Shaping an antibody against a bacterial immunoglobulin-like domain

Our target is the immunoglobulin-like domain of spore germination from Aquiflexum: MRNHKITIKKIFPNGSLDLSDKGKTEVDPGDTVTWKIGRRSGVKEITGIINNSEINIFSEGPTRVGNSKNWEGTVDPNIPRGSEEEYEIAYTKTGSSANQMFDPKISVRLSFDS

Our starting binder is an antibody Fv, with heavy and light chains each numbered sequentially: VH: QVQLQESGAEVMKPGASVKISCKATGYKSNSNLSEWVKQRPGHGLEWIGEIYPESGYTYYNEKFKGKATFTADTSSNTAYMQLSSLTSEDSAVYYCARKYRAHYYWGQGTTLTVSS VL: DIELTQSPATLSVTPGDSVSLSCRASQSVNSKLHWYQQKSHESPRLLIKYASELMSGIPSRFSGSGSGTDFTLSINSVETEDFGMYFCQQKYDSLRTFGGGTKLEIK

Predicted starting complex, target first:
């Protein structure tokens, strides 16, 4: 069981997010995924991590971790390998209360190789 | 079989308050984003705002601040919108909408009539 | 507010005609522009998301194009079931807005 960290590094001028995984994280069934806000990213808060595809790979969350700024989800231990979810990161910019959206992907690895 | 069922039509007097419900059935989601839309003849569709119960995020169109209040009951999979201090301008059809997976689902609409 | 201007306000056509509906944004919404159909006495139905992505279950005679500020919904060979209102919506800005609509009616 691994934890995969996806850090929001910055906001590009077009409003898209620079993610540490470049929007292409590969996971195994039963892994956890943590979304973090990078220092000086320009992001104030993540307000949602939202499924945007027919396939949902998470059995738990993603939800906010306590009172932190981090979000975490658990990949379904029974999810078929090769499954892919499109999702949305809802966030606010520093100095704004309004949501912005960014649409990355997350995939379940086809093989057991790590 | 995803369905959004809104509460039934309402006839209200000016100055009253009303609470419209939107119950989702036929799915489970870790996201319960709910949006609300107003439609009056001749005025098209107006977006009222949204609620993300999981984060406590709400966003209201400035036109509806103080008019509309969103709440949700995740145990019953139901979103609510309260409209306060009703006037004839509030007479409209009100829709809820929810995102589930790749699709966007709409309730059947709640007709509100405000008259003396 | 991002204003969406739909034109024409009304299209009168005969079944079998091909038509294009315009939606123009007051500023760029990238590709976060969606198209809805609303038939009489029904709730809106999402036809196209992200400017060009046809929703499951929508006939292939519907298509969308554009990005930035200029968007088009095309219906190739209109069928009788297609008459009704068509709305564009942007979800680029947190304040989501709709266009004023185009009525597609039988000539």
């Amino acid at each position: 069981m691994r934890n995969h960290k996806i850090t929001i590094k910055k906001i590009f001028p077009n409003g898209s997010l620079d993610l540490s995984d470049k929007g292409k994280t590969e996971v195994d069934p039963g892994d956890t995924v943590t979304w973090k806000i990078g220092r000086r990213s320009g992001v104030k808060e993540i307000t949602g991590i939202i499924n945007n595809s027919e396939i949902n790979i998470f059995s738990e969350g993603p939800t906010r971790v306590g009172n932190s700024k981090n979000w975490e989800g658990t990949v379904d231990p029974n999810i078929p390998r090769g499954s892919e979810e499109e999702y949305e990161i809802a966030y606010t910019k520093t100095g704004s209360s309004a949501n912005q959206m960014f649409d990355p992907k997350i995939s379940v690895r086809l093989s057991f190789d790590s | 079989q995803v369905q959004l069922q809104e509460s039934g039509a309402e006839v209200m007097k000016p100055g009253a308050s009303v609470k419209i419900s939107c119950k989702a059935t036929g799915y489970k989601s870790n996201s319960n984003l709910s949006e609300w839309v107003k439609q009056r003849p001749g005025h098209g569709l107006e977006w009222i705002g949204e609620i993300y119960p999981e984060s406590g995020y709400t966003y209201y169109n400035e036109k509806f601040k103080g008019k509309a209040t969103f709440t949700a009951d995740t145990s019953s999979n139901t979103a609510y919108m309260q409209l306060s201090s009703l006037t004839s301008e509030d007479s409209a059809v009100y829709y809820c909408a929810r995102k589930y997976r790749a699709h966007y689902y709409w309730g059947q609409g709640t007709t509100l009539t405000v008259s003396s | 507010d991002i204003e969406l201007t739909q034109s024409p306000a009304t299209l009168s056509v005969t079944p079998g005609d091909s038509v294009s509906l315009s939606c123009r944004a007051s500023q760029s919404v990238n590709s976060k522009l969606h198209w809805y159909q609303q038939k009489s006495h029904e709730s809106p139905r999402l036809l196209i998301k992200y400017a060009s992505e046809l929703m499951s279950g929508i006939p292939s005679r519907f298509s969308g194009s554009g990005s930035g500020t200029d968007f088009t919904l095309s219906i190739n060979s209109v069928e009788t079931e297609d008459f009704g209102m068509y709305f564009c919506q942007q979800k680029y800005d947190s304040l989501r807005t709709f266009g004023g609509g185009t009525k597609l009616e039988i000539k």

The site combines target strand residues, including T47, I50, E88 and A90, with loops around N52, G61 and N99. The heavy chain makes most of the contacts, while the light chain reaches toward target M101 and D103. Every structure and outcome here is computed, and none is measured. We compare each mutant with the running best, initially the starting design.

We begin with heavy Y52->F/Y57->N, which is classified as affinity-neutral in the prediction. Heavy F52 keeps the tyrosine's packing on target I50, A90 and M101 and adds N99, so the hydroxyl seems dispensable. Heavy N57 gives up the ring's contact with target T92 but still touches T47 and hydrogen-bonds to N99. Heavy E50 also bonds to target N99, perhaps compensating. We keep the starting design.

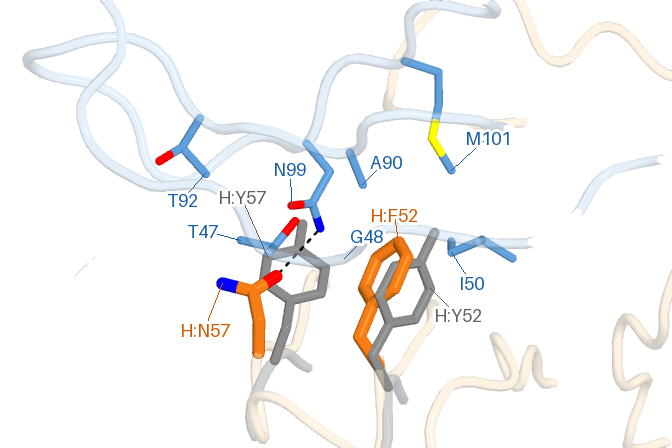
Heavy Y52->F/Y57->N near target T47, I50, A90 and N99, with old side chains gray, new ones orange and target residues blue. Dashes in these pictures mark polar contacts in a single prediction; a bond that most other predictions lack is treated as absent in the text.

Here is the call for heavy Y57->Q: predicted binding is sharply down. The tyrosine lies against target T47, T92 and N99 and bonds to the N99 backbone. With glutamine, the complex cannot be placed reliably. Since asparagine was tolerated in the previous pair, losing the ring is not the whole explanation; the longer, more flexible amide may fit poorly.

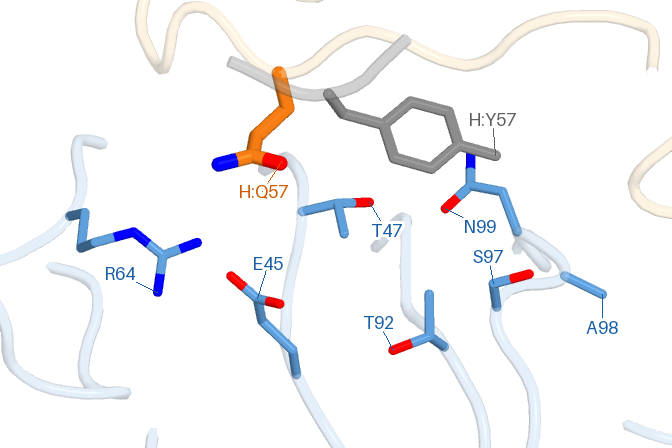
Heavy Y57->Q with target T47, T92 and N99.

If the binder is given heavy Y57->P/Y59->D, it is predicted to bind much worse. Again no trustworthy binding arrangement emerges. Proline constrains the backbone and cannot supply the hydrogen bond of heavy Y57, while aspartate puts a charge where heavy Y59 rested on target A98. Either could be responsible.

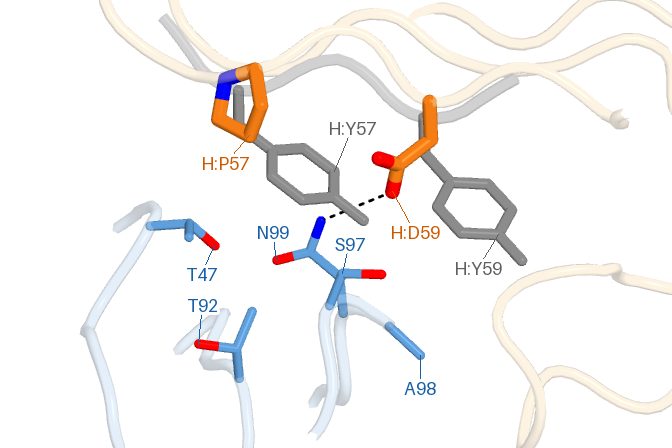
Heavy Y57->P/Y59->D with target T47, T92, A98 and N99.

Taken as a pair, heavy Y52->F/light R96->K appears to favor binding in the model. The heavy 52 ring stays on target I50, trading A90 and M101 for T47. Light R96 only grazed target M101, and the lysine makes no lasting contact, while light Y50 loses its bond to target E88. A less polar ring may suit the isoleucine, but the contacts do not really explain the gain, and we cannot credit either mutation alone. Both go into the running best.

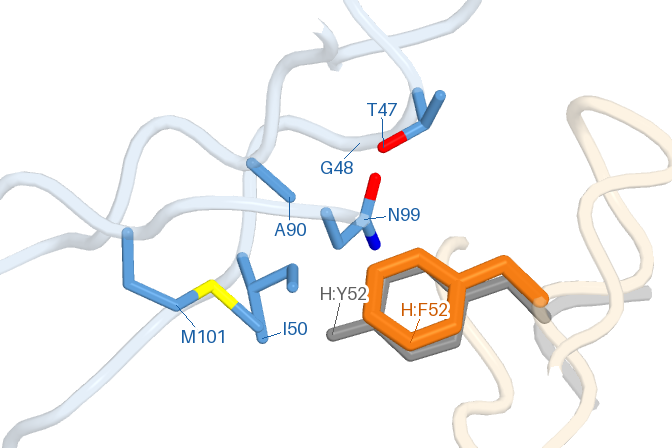
Heavy Y52->F with target T47, I50, A90 and M101.

In silico, the affinity of heavy Y57->N/K99->P is on par with the running best. Heavy K99 packs on target I50 and N52, hydrogen-bonds to N52 and forms a salt bridge with E88; proline does none of this. Heavy N57 covers less surface than tyrosine, but once again both it and heavy E50 bond to target N99, which may offset the loss. We keep neither mutation.

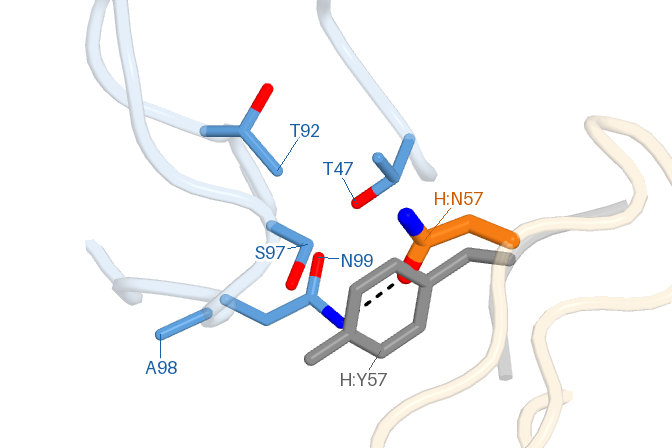
Heavy Y57->N with target T47, T92, A98 and N99.

Our next mutant, heavy S31->N/light S94->A, is classified as affinity-enhancing by the prediction. Heavy S31 only brushed target I50, whereas the larger asparagine settles against it. Its neighbor, heavy N30, exchanges a hydrogen bond to the target G61 backbone for bonds to the backbones of I49 and P62. Light A94 gives up serine's bond to the target N99 backbone and rests on A98, a natural match of methyl groups. Either change could be helping, and we carry both forward.

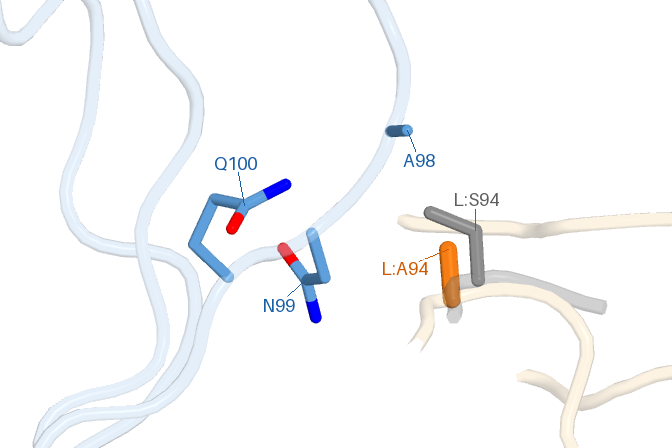
Light S94->A with target A98, N99 and Q100.

Here is the call for heavy N30->R/light Y50->F: modelled binding is far down. The compact amide of heavy N30 bonded to the target backbone at I49 and P62, while the long arginine merely skims G61 and T63. Light F50 lacks the hydroxyl that was bonding to target N52 and loses steady contact. Hydrogen bonds disappear on both chains, so we cannot apportion the cost.

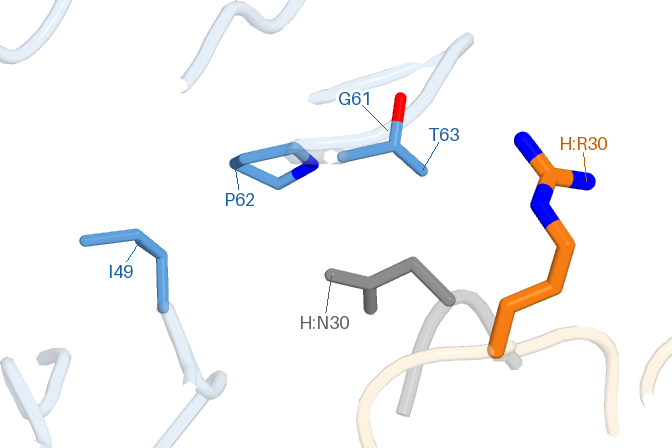
Heavy N30->R with target I49, G61, P62 and T63.

If the binder is given light E53->R, it is predicted to bind better. The glutamate had no stable partner on the target, but arginine forms a salt bridge with target E86. Reversing the charge plausibly turns a repulsion near this acidic patch into an attraction. This is a single mutation, so the credit is clear, and it joins the running best.

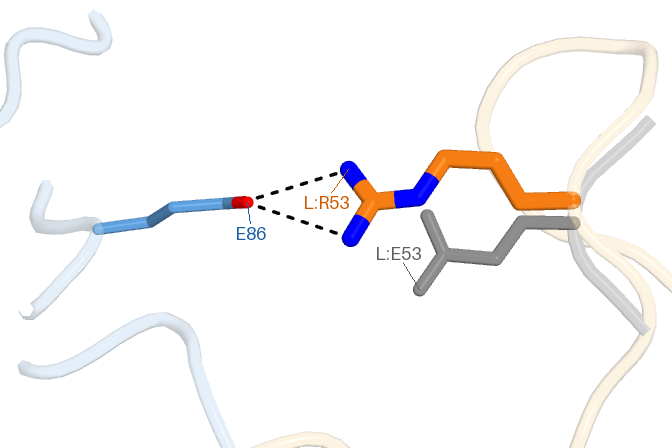
Light E53->R with target E86.

Taken together, heavy E54->L/Y57->H appears binding-neutral in the model. Leucine finds packing on target T63 and W71, where the glutamate had no regular contact. Histidine stays on target T47 and N99, lets go of T92 and A98, and bonds to the backbone of S97 instead of N99. Heavy N31 also takes over the backbone bonds of heavy N30. Contacts seem to be exchanged without net benefit, and the running best stands.

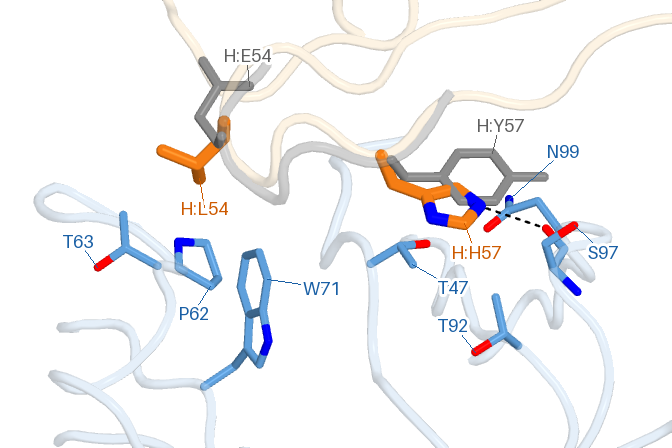
Heavy E54->L/Y57->H with target T47, T63, W71, S97 and N99.

In silico, the affinity of heavy S55->V matches the running best. Serine bonds to the target T47 backbone and touches T47 and W71. Valine cannot make that bond, but it keeps the packing and extends it to target R64. Nonpolar contact may be paying for the lost hydrogen bond. We stay with serine.

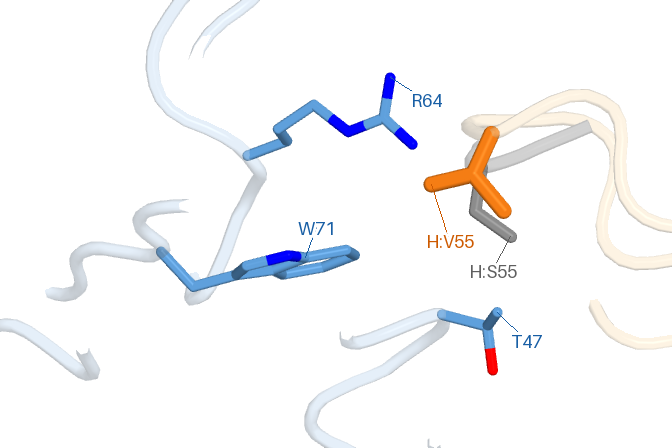
Heavy S55->V with target T47, R64 and W71.

The mutant heavy K99->P is classified as affinity-reducing in the prediction. The salt bridge to target E88, the bond to N52 and the packing on I50 all vanish, and heavy N30 loses its hold on the target backbone. This isolates a cost that we did not see when proline accompanied heavy Y57->N. That partner may have masked it, although the background has also changed since then.

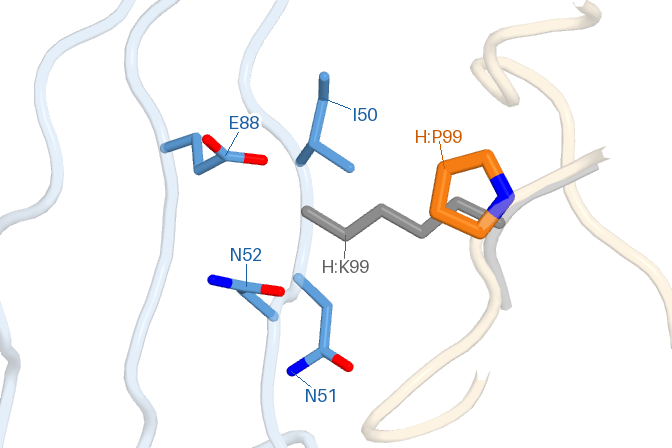
Heavy K99->P with target I50, N52 and E88.

Here is the call for heavy K99->Y: computed binding is steeply down. Tyrosine still packs on and hydrogen-bonds to target N52, but it loses I50 and the salt bridge to E88. Both replacements remove the positive charge, which suggests that charge matters here. Tyrosine's larger penalty may reflect a bulky ring disturbing nearby contacts.

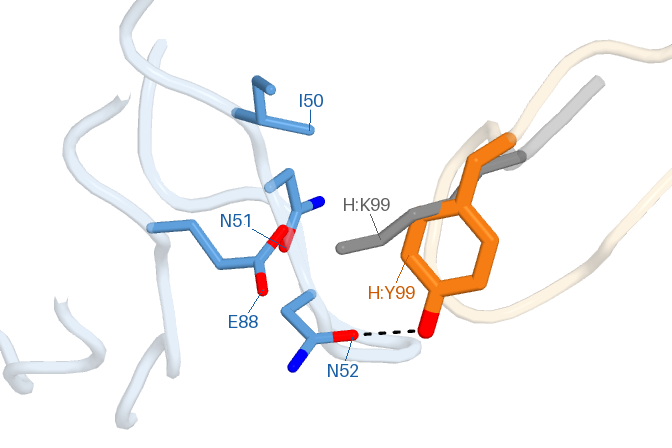
Heavy K99->Y with target I50, N52 and E88.

If the binder is given heavy H103->N, it is expected to bind no differently. The histidine bonded to target E54 in the starting design, but now makes only glancing contact, and asparagine makes none that persists. There seems to be little to lose here, and the running best is unchanged.

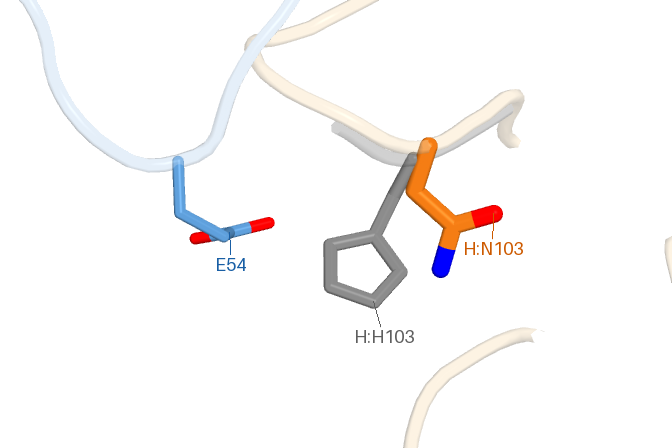
Heavy H103->N with target E54.

Taken as a pair, heavy E54->L/S55->V appears to disfavor binding in the model. Leucine gains contact with target W71, and valine packs on T47, R64 and W71 while giving up serine's backbone bond. Valine was tolerated alone, and leucine alongside heavy Y57->H. Two adjacent branched side chains may compete around the same tryptophan, though the contacts do not establish that.

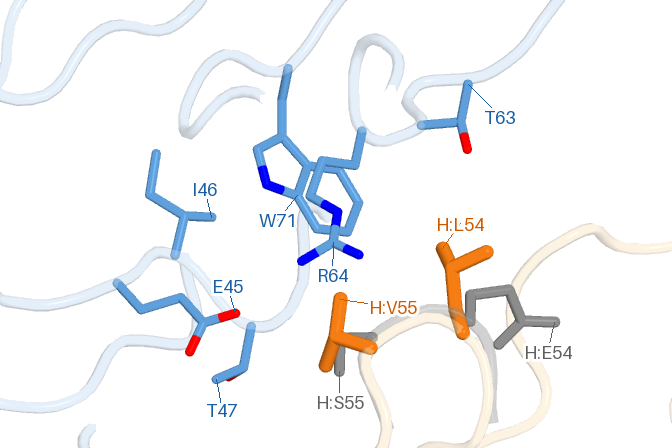
Heavy E54->L/S55->V with target T47, T63, R64 and W71.

In silico, the affinity of heavy F52->V/light Y50->G declines relative to the running best. The phenylalanine was covering target I50 and A90, and the shorter valine hardly reaches T47. Glycine removes the bonds from light Y50 to target N52 and D103, although light K49 picks up N52. Light K32 also loses its bond to the target M101 backbone. Both lost rings probably leave gaps, but their effects cannot be separated.

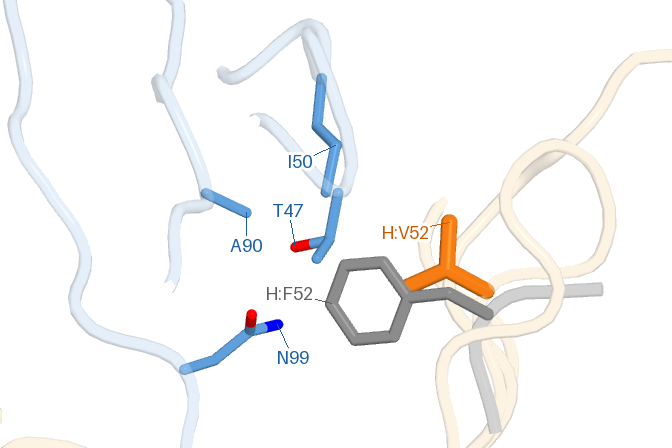
Heavy F52->V with target T47, I50 and A90.

The mutant heavy S55->V/H103->N is classified as affinity-neutral by the prediction. Valine again keeps contact with target T47 and W71 without the backbone bond, and asparagine drops a marginal contact with target E54. Each was neutral alone, and combining them gives us no reason to change the running best.

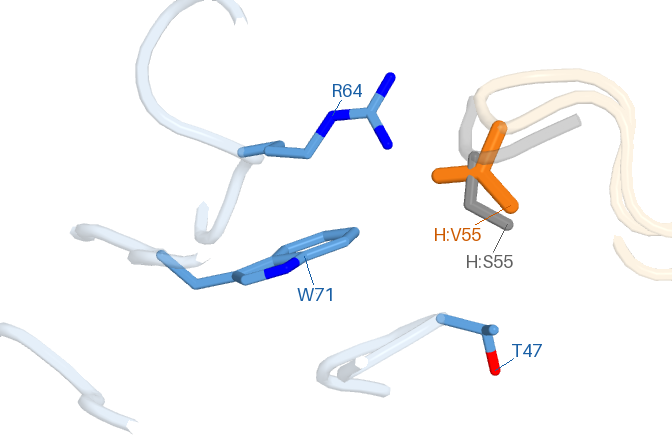
Heavy S55->V with target T47, R64 and W71.

Here is the call for heavy N31->G: predicted binding is down. Glycine has no side chain to lay on target I50, and heavy N30 loses its contacts with target I49, G61 and P62. We can infer that heavy N31 both supplies packing and steadies this loop, which glycine may leave too flexible.

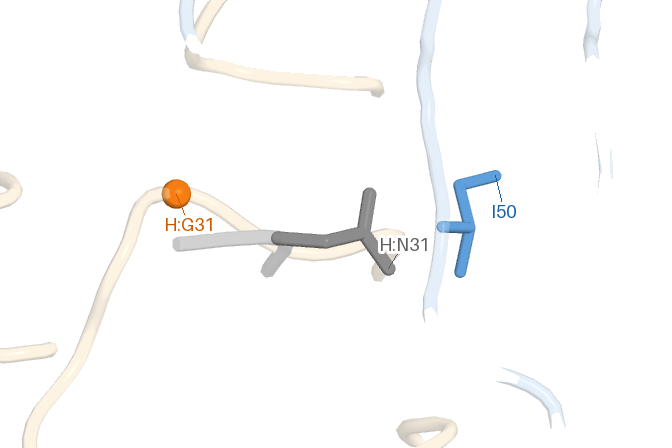
Heavy N31->G with target I50.

If the binder is given heavy G56->D/Y104->W, it is predicted to bind about as before. Neither position has a persistent target contact, before or after mutation. Heavy F52 shifts from target A90 toward T47 and G48, apparently without net effect. We keep neither mutation.

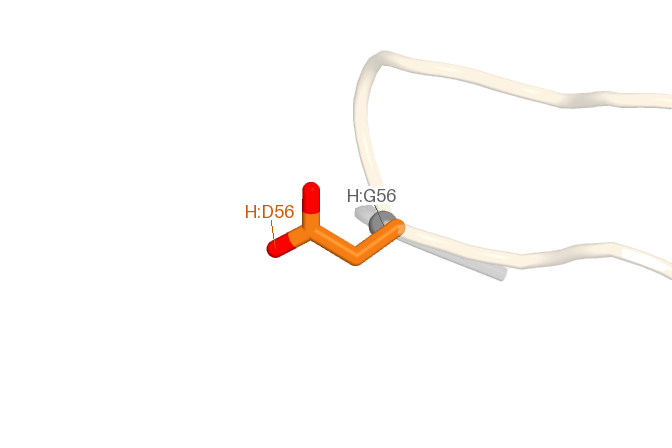
Heavy G56->D, with no target residue near enough to be drawn.

The overall best therefore carries heavy S31->N/Y52->F and light E53->R/S94->A/R96->K. It is predicted to bind far better than the start, with a confidently modelled interface. Its sequence is: VH: QVQLQESGAEVMKPGASVKISCKATGYKSNNNLSEWVKQRPGHGLEWIGEIFPESGYTYYNEKFKGKATFTADTSSNTAYMQLSSLTSEDSAVYYCARKYRAHYYWGQGTTLTVSS VL: DIELTQSPATLSVTPGDSVSLSCRASQSVNSKLHWYQQKSHESPRLLIKYASRLMSGIPSRFSGSGSGTDFTLSINSVETEDFGMYFCQQKYDALKTFGGGTKLEIK

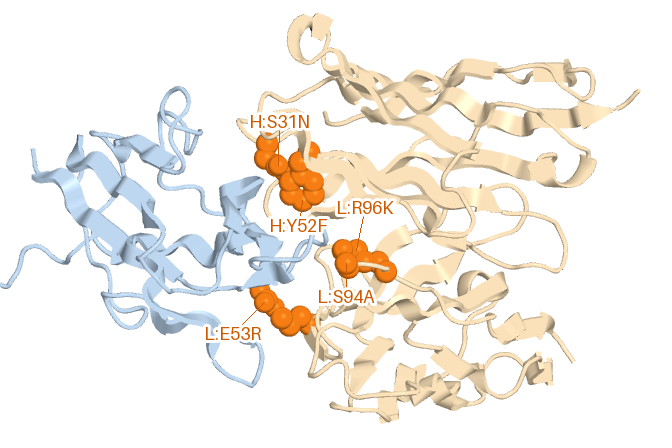
The final complex, with the target pale blue, the binder pale orange and side chains that differ from the start as orange spheres.

So what does this target want? The predictions favor positive charge facing its acidic strand: heavy K99 against target E88, and light R53 against target E86. Around target I50, they favor an aromatic ring at heavy 52 and asparagine at heavy 31, with heavy N30 bonding to the exposed target backbone. Heavy Y57 spans target T47, T92 and N99, and light Y50 offers its hydroxyl to target N52 and D103. The evidence for heavy 30, heavy 52 and light 50 comes only from paired mutations, as does that for light A94 and K96.

The predictions leave room for serine or valine at heavy 55, histidine or asparagine at heavy 103 and, in the pairs tested, asparagine or histidine at heavy 57. They argue against glutamine at heavy 57, proline or tyrosine at heavy 99, glycine at heavy 31, and leucine and valine together at heavy 54 and 55. They also give us reason to be wary of proline at heavy 57 with aspartate at heavy 59, and of stripping the ring from heavy 52 or the hydroxyl from light 50.